Sequence changes in a nanobody against Fe-S-cluster-containing hydrogenase component 2

The target is Fe-S-cluster-containing hydrogenase component 2 from Bacillota.

Target sequence: MATKMVGIKEKCVGCRICELACSINLEGVFNPKLSKIQIERGKGALDLPHVCYQCEKAACSQVCPVDAIEMEEDTGIWRLDKEACIGCGTCIDACPYGAIFMEPNNRYAIKCEICEDLHCKESCPNGALELQK

Starting nanobody, numbered sequentially rather than by an antibody scheme: QVKLQQSGGGLVQPGGSLRLSCAASESTSGILHMGWYRQAPGNQRELVATIKHKGRIYYADSVKGRFTISRDNAKNTVYLQMNNLEPGDTAVYYCNLYLRDYEGNYLKYWGQGTQVTVSS

This is the structural model for those sequences.
Amino acid sequence: MATKMVGIKEKCVGCRICELACSINLEGVFNPKLSKIQIERGKGALDLPHVCYQCEKAACSQVCPVDAIEMEEDTGIWRLDKEACIGCGTCIDACPYGAIFMEPNNRYAIKCEICEDLHCKESCPNGALELQK
Amino acid sequence: QVKLQQSGGGLVQPGGSLRLSCAASESTSGILHMGWYRQAPGNQRELVATIKHKGRIYYADSVKGRFTISRDNAKNTVYLQMNNLEPGDTAVYYCNLYLRDYEGNYLKYWGQGTQVTVSS
């Protein structure tokens, strides 16, 4: 069973620190649009963390016209090959969790692939991100 | 330049069926996939179904088992057979086509849209 990052909307306070932690540590810049987790501003007091669920059915892989999204055999993690990606956005449209994003220049899609240091989880002040098996 | 011409929409009662067509105007070599999206008033456009060049098919959960996508390569046409229609299926339906041309450029084309209305 693949490891996954799970967002707990009841605990999310919308601070977006996870977006900054993800982008600076994985992309080298403080840019929420390059973060592989993104917070949707909810109505009222609830904000919704969007992070890849690592689902078994992988609609994103099924719809990719160039097969840029494949399961890494040794980890069970669905990886997006940004060099193969053509920026079509179909995987974004197919994801039932809204957890795939387009980088700002529309060159390729991005999603969480469970980084080694769990920057988003470790930075969250309210425990809204948990690693599950 | 490819143009996508849609047909087949209309008004239908709940439980009814419609078949949408989307025909490409010219050569379609290099097709990567074709698909159908829909957009109801006040909602974001949503993906309904795709069919890849080699035939792999995807359906959104909301239409699985009721809708069938198919393709006629000789006519450069994609179809959406919609059975057991519900009022929630009311939307403008758009076909799209994604291809790679002989120079390696990736091109996306959209049809003009066709209205499907399921009476409540």

Every structure here is computed, and every effect on binding is a judgment drawn from the predicted interface, not a measurement.

It would seem that p.His33Pro + p.Tyr106Asp leaves predicted affinity far below that of the starting nanobody. Originally, binder His33 in CDR1 rests against target Pro65, and binder Tyr106 in CDR3 against target Ile86. The mutant cannot be placed reliably on the target. Losing two rings that cover nonpolar side chains is a plausible cause, though the changes cannot be judged separately. The starting sequence remains the working design.

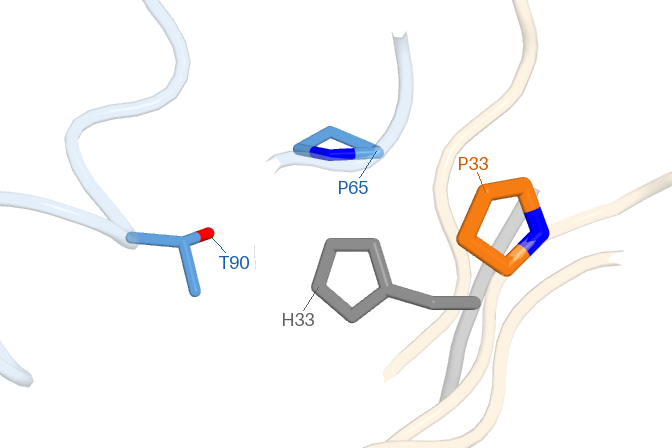
The p.His33Pro change near target Pro65 and Thr90, with the old side chain gray, the new one orange and target residues blue. Each close-up shows one of several predicted models, with close polar atoms joined by dashes; the text goes by what most predictions agree on, which may be fewer bonds.

If p.Tyr98His goes ahead, the working design is expected to be roughly matched as a binder. Tyr98, in the binder's CDR3, touches target Ile86 and Cys88, while the smaller histidine reaches only Cys88. The contact with Ile86 from this position appears dispensable, but with nothing gained, the tyrosine stays.

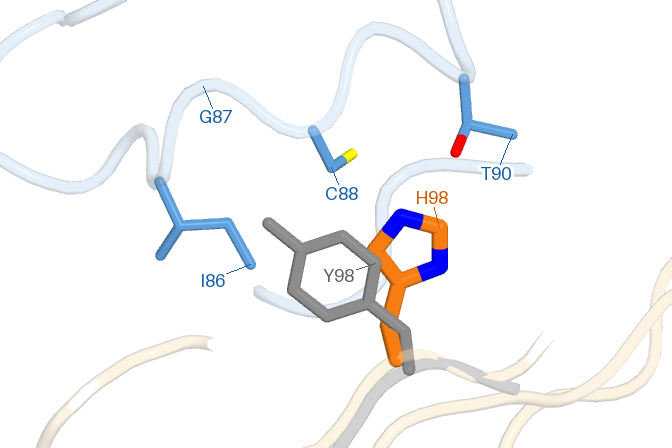
The p.Tyr98His change beside target Ile86, Cys88 and Thr90.

Bearing p.Tyr58Trp + p.Tyr98Val, the binder is predicted to bind the target more strongly. In CDR2, Trp58 meets the same target residues as the tyrosine did: Ala59, Gln62, Val63 and Ala94. Binder Val98 only grazes target Ile86, and binder His33 picks up a contact with target Thr90. The broader indole may cover its largely nonpolar patch more fully, although neither change is tested alone. Both enter the working design.

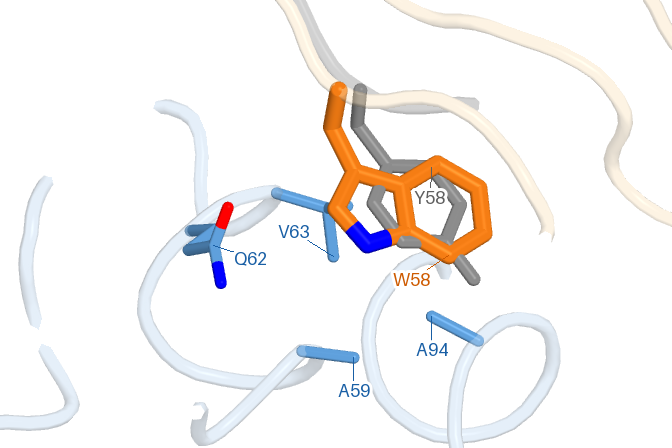
The p.Tyr58Trp change among target Ala59, Gln62, Val63 and Ala94.

The pair p.Arg56Pro + p.Val98Ser makes the nanobody a far worse binder in the prediction. In the working design, Arg56 of CDR2 lies against target Gln62 and Val98 skims target Ile86; the mutant yields no trustworthy complex. Proline may distort CDR2 by restricting its backbone, and serine may be too polar for its surroundings. Neither is kept.

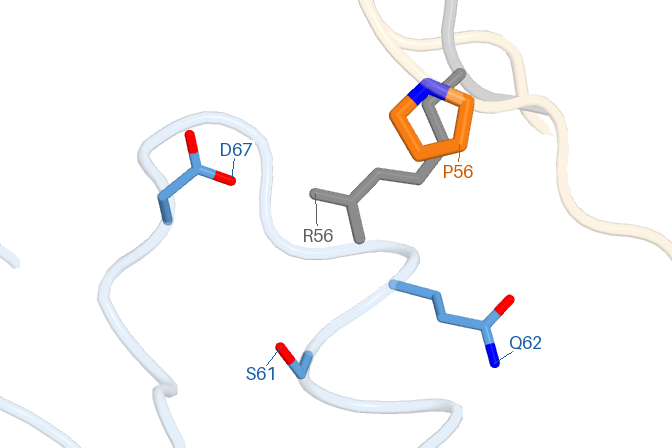
The p.Arg56Pro change, overlaid on the working design's pose, with target Ser61, Gln62 and Asp67.

The computed affinity conferred by p.His33Gln exceeds that of the working design. The binder's histidine contacts target Pro65 and Thr90. Glutamine keeps the Pro65 contact and trades the other for a hydrogen bond to the backbone of target Val63. Its flexible arm probably brings the amide to a backbone group that the rigid ring cannot reach. Gln33 is carried forward.

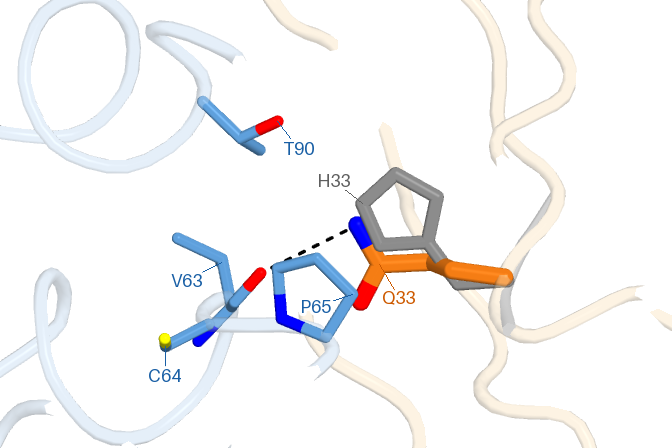
The p.His33Gln change with target Val63, Cys64, Pro65 and Thr90.

It would seem that p.Arg56Phe leaves modelled affinity about where it was. Binder Arg56 now only brushes target Gln62, and phenylalanine makes fuller contact with it. Laying a nonpolar ring against this polar residue apparently earns little, so the working design keeps arginine.

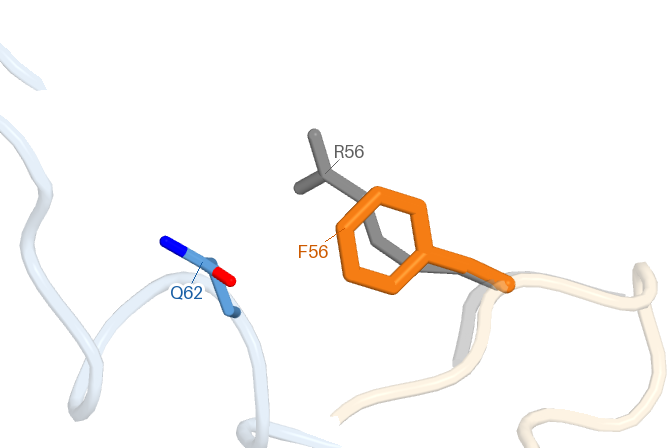
The p.Arg56Phe change next to target Gln62.

If p.Lys52Phe + p.Lys108Met goes ahead, the working design is predicted to remain the better binder by far. Binder Lys52 in CDR2 hydrogen-bonds to the backbone of target Gln62 and Cys64 and forms a salt bridge with target Asp67. Binder Lys108 in CDR3 hydrogen-bonds to the backbone of target Cys88. Their replacements offer only packing, Phe52 against target Val63 and Pro65, and Met108 against target Cys88.

Elsewhere, binder Gln33 loses its bond to target Val63 and binder Leu47 parts from target Ala94, while binder Arg45 gains a salt bridge with target Asp93. The bulky ring may displace its neighbors, or the bond from Lys108 may be important; this mutant cannot distinguish the two. Both changes are dropped.

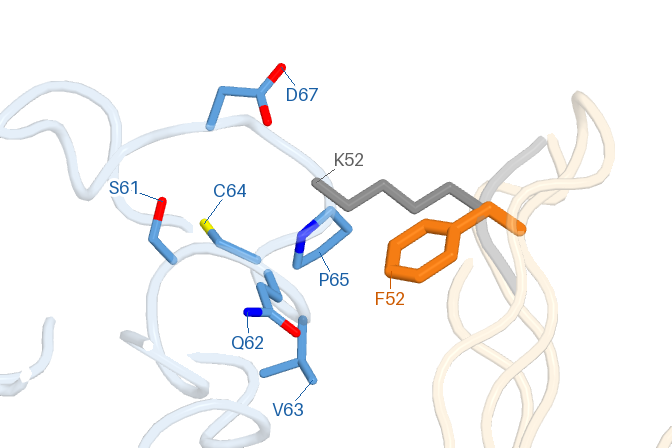
The p.Lys52Phe change with target Gln62, Val63, Cys64, Pro65 and Asp67.

Bearing p.Thr50Ser, the binder is expected to hold the target less strongly. Thr50 in its CDR2 lightly touches target Val63 and Thr90. Serine instead hydrogen-bonds to target Gln62, and binder Leu47 loses contact with target Asp93. Threonine's branching methyl group may help seat this face of the nanobody, something the new hydrogen bond does not seem to replace. Thr50 stays.

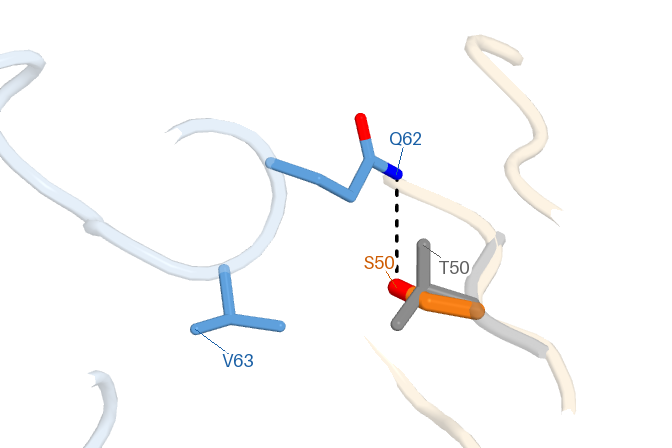
The p.Thr50Ser change near target Gln62 and Val63, with the earlier binder overlaid on the new pose.

The change p.Arg56Thr makes the nanobody bind much as before, according to the prediction. Threonine, like arginine, hardly reaches target Gln62. A close approach between two positive charges, binder Lys64 and target Lys57, also disappears without evident benefit, which suggests that this repulsion costs little. The working design is unchanged.

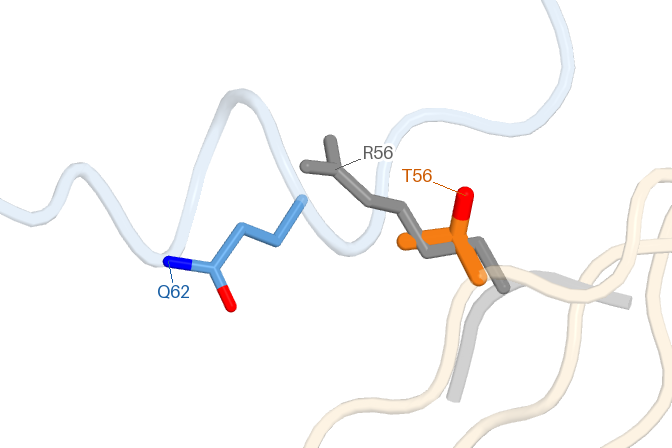
The p.Arg56Thr change next to target Gln62.

The predicted affinity conferred by p.Thr50Pro + p.Tyr106His trails that of the working design. Binder Pro50 presses on target Val63, which threonine only grazed. Binder His106 retains target Ile86 but loses the tyrosine's contact with target Val66. Binder Lys52 and Lys108 gain packing against target Pro65 and Cys88, respectively, yet two hydrogen bonds to the target backbone vanish: binder Gln33 to Val63, and binder Lys52 to Gln62. Proline may disturb the local backbone, or the smaller ring may cover too little surface. The pair is set aside.

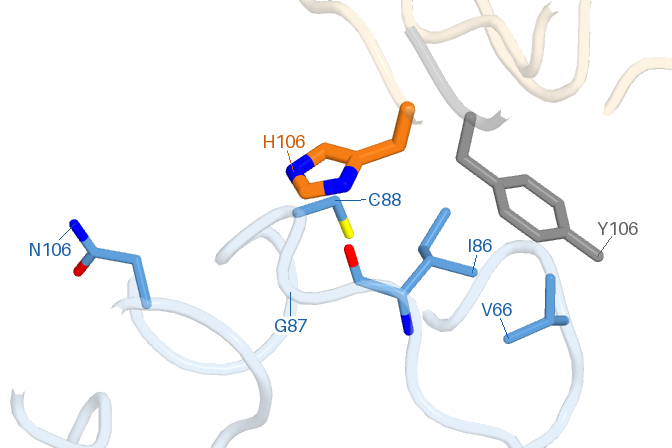
The binder's p.Tyr106His change with target Val66, Ile86, Gly87 and Cys88.

It would seem that p.Trp58Glu + p.Tyr106Phe leaves computed affinity far lower. Binder Trp58 normally covers target Ala59, Gln62, Val63 and Ala94, and binder Tyr106 covers target Val66 and Ile86. No dependable binding arrangement emerges for the mutant. Glutamate is the likelier cause, since it puts a charge where a large ring met mostly nonpolar surface, whereas phenylalanine removes only a hydroxyl. Neither change is adopted.

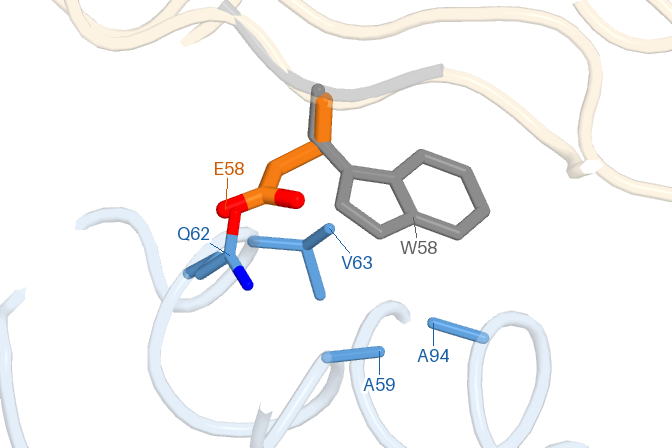
The p.Trp58Glu change, overlaid on the working design's pose, with target Ala59, Gln62, Val63 and Ala94.

If p.Gln33Tyr goes ahead, the working design is expected to remain the better binder. Tyrosine leans on target Pro65 and Thr90, much as histidine did, and lacks glutamine's hydrogen bond to the backbone of target Val63. Both rings thus fall short of the amide, supporting the idea that this bond matters. Gln33 is retained.

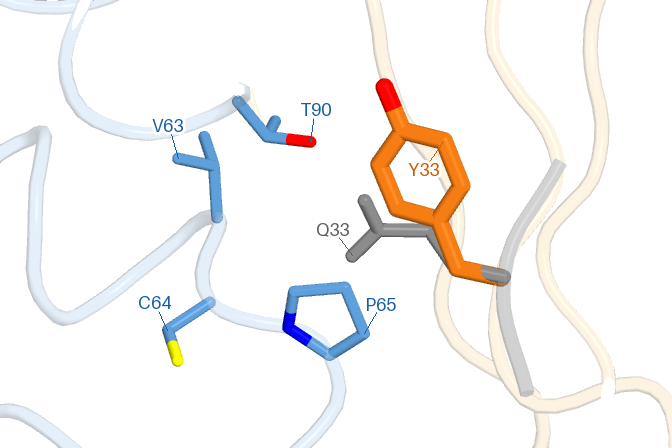
The p.Gln33Tyr change with target Val63, Cys64, Pro65 and Thr90.

Bearing p.Thr50Ile, the binder holds the target with essentially unchanged predicted strength. Isoleucine turns threonine's light touches on target Val63 and Thr90 into fuller packing, and binder Gln33 gains a hydrogen bond to target Thr90. These added contacts do not explain the flat result. Threonine and isoleucine both branch next to the backbone, unlike serine and proline, so that shape may be what the position needs. The working design keeps Thr50.

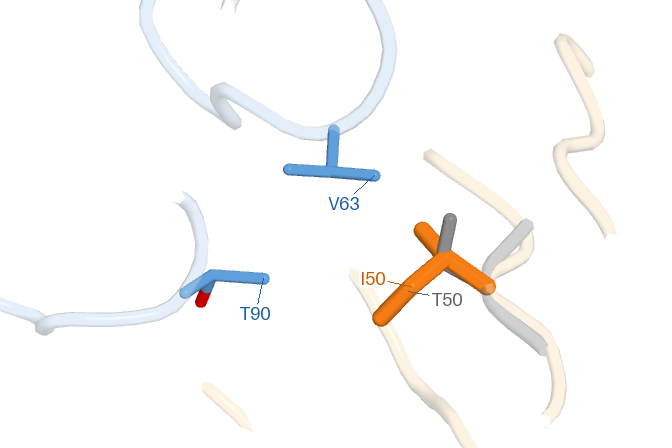
The p.Thr50Ile change beside target Val63 and Thr90.

The pair p.Val98Ala + p.Tyr106Glu makes modelled binding far worse. In the working design, Val98 now sits against target Pro65, and Tyr106 against target Val66 and Ile86. The mutant has no reliable placement. As with the earlier aspartate, an acid at binder position 106 probably suits these hydrophobic neighbors poorly, although each acid comes with a second change and alanine may also give up useful packing. Both changes are discarded.

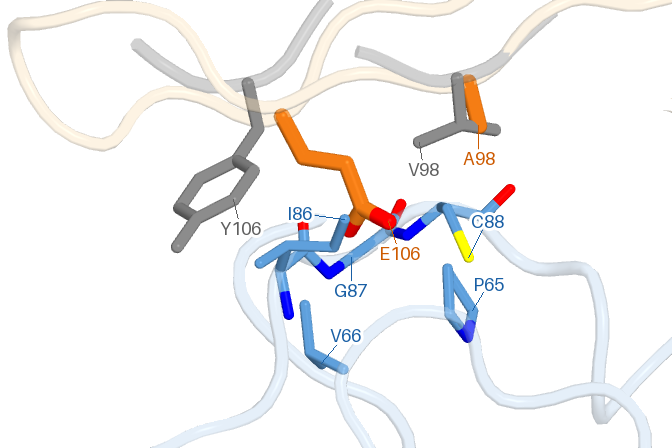
The p.Val98Ala + p.Tyr106Glu changes, overlaid on the working design's pose, with target Pro65, Val66, Ile86 and Cys88.

The predicted affinity conferred by p.Arg56His + p.Tyr106Phe roughly equals that of the working design. Binder His56 contacts target Gln62 more fully than arginine, while binder Phe106 keeps target Ile86 and lets go of Val66. Unless the changes offset each other, the tyrosine hydroxyl contributes little, which further implicates glutamate in the earlier p.Trp58Glu + p.Tyr106Phe mutant. The working design stays as it is.

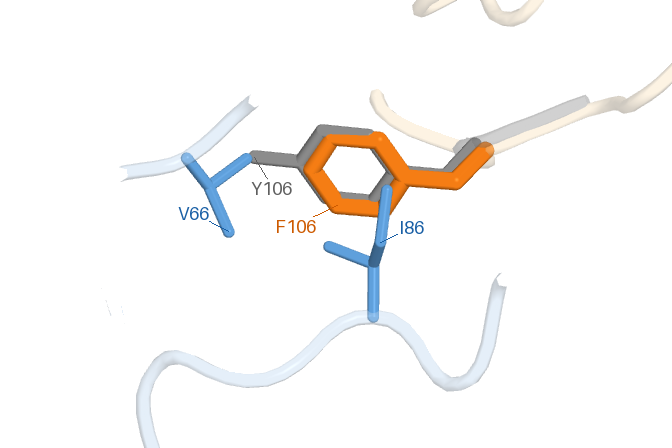
The p.Tyr106Phe change beside target Val66 and Ile86.

It would seem that p.Lys52Ile leaves predicted affinity higher. The binder gives up the lysine's hydrogen bonds to the backbone of target Gln62 and Cys64 and its salt bridge with target Asp67, and isoleucine settles against target Pro65. Binder Lys54 takes over the salt bridge, while binder Gln33 gains both packing and a hydrogen bond with target Thr90.

A compact hydrophobic side chain may avoid the cost of partly burying a charge while a neighbor pairs with the aspartate. Phenylalanine also reached target Pro65, so that mutant's poor showing may reflect the ring's bulk or the accompanying loss of binder Lys108. Ile52 joins the working design.

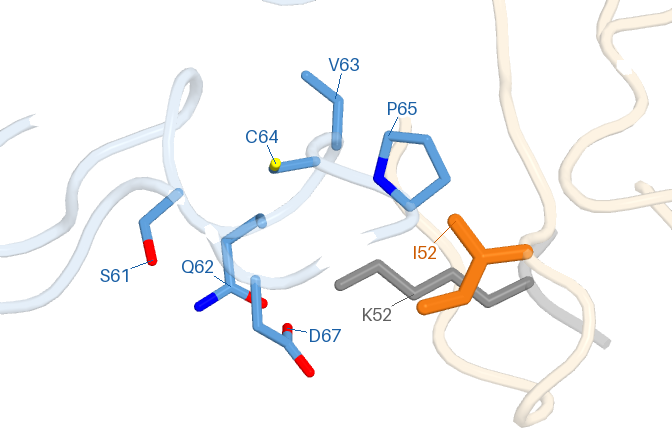
The p.Lys52Ile change with target Gln62, Cys64, Pro65 and Asp67.

The best design overall carries p.His33Gln + p.Lys52Ile + p.Tyr58Trp + p.Tyr98Val. It is predicted to bind far better than the starting nanobody, with a confidently modelled interface.

Final sequence: QVKLQQSGGGLVQPGGSLRLSCAASESTSGILQMGWYRQAPGNQRELVATIIHKGRIWYADSVKGRFTISRDNAKNTVYLQMNNLEPGDTAVYYCNLVLRDYEGNYLKYWGQGTQVTVSS

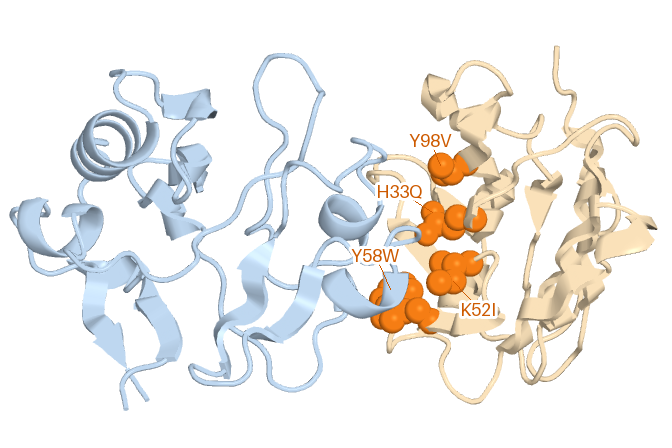
The whole final complex, with the target pale blue, the binder pale orange and side chains that differ from the start as orange spheres.

Against this target, the predictions favor a binder that covers nonpolar patches and hydrogen-bonds to the backbone beside them. They favor a large aromatic at binder position 58, over the helical target residues Ala59, Gln62, Val63 and Ala94, and tyrosine or phenylalanine at 106, against target Ile86. Around the target's Pro65 loop, they prefer isoleucine at binder position 52 and glutamine at 33, whose amide links to target Val63 and Thr90. Threonine or isoleucine suits binder position 50, and valine is enough at 98.

Polar contacts complete the modelled interface: binder Tyr37 with target Asp93, binder Lys54 with target Asp67, and binder Lys108 with the backbone of target Cys88. In the final design, Arg56 also reaches target Asp67 and the nearby backbone, so its earlier tolerance of substitution may no longer hold.

The predictions disfavor tyrosine at binder position 33 and serine at 50. On evidence from paired changes only, they also argue against acids at 58 or 106, proline at 33, 50 or 56, alanine or serine at 98, and phenylalanine at 52 together with methionine at 108.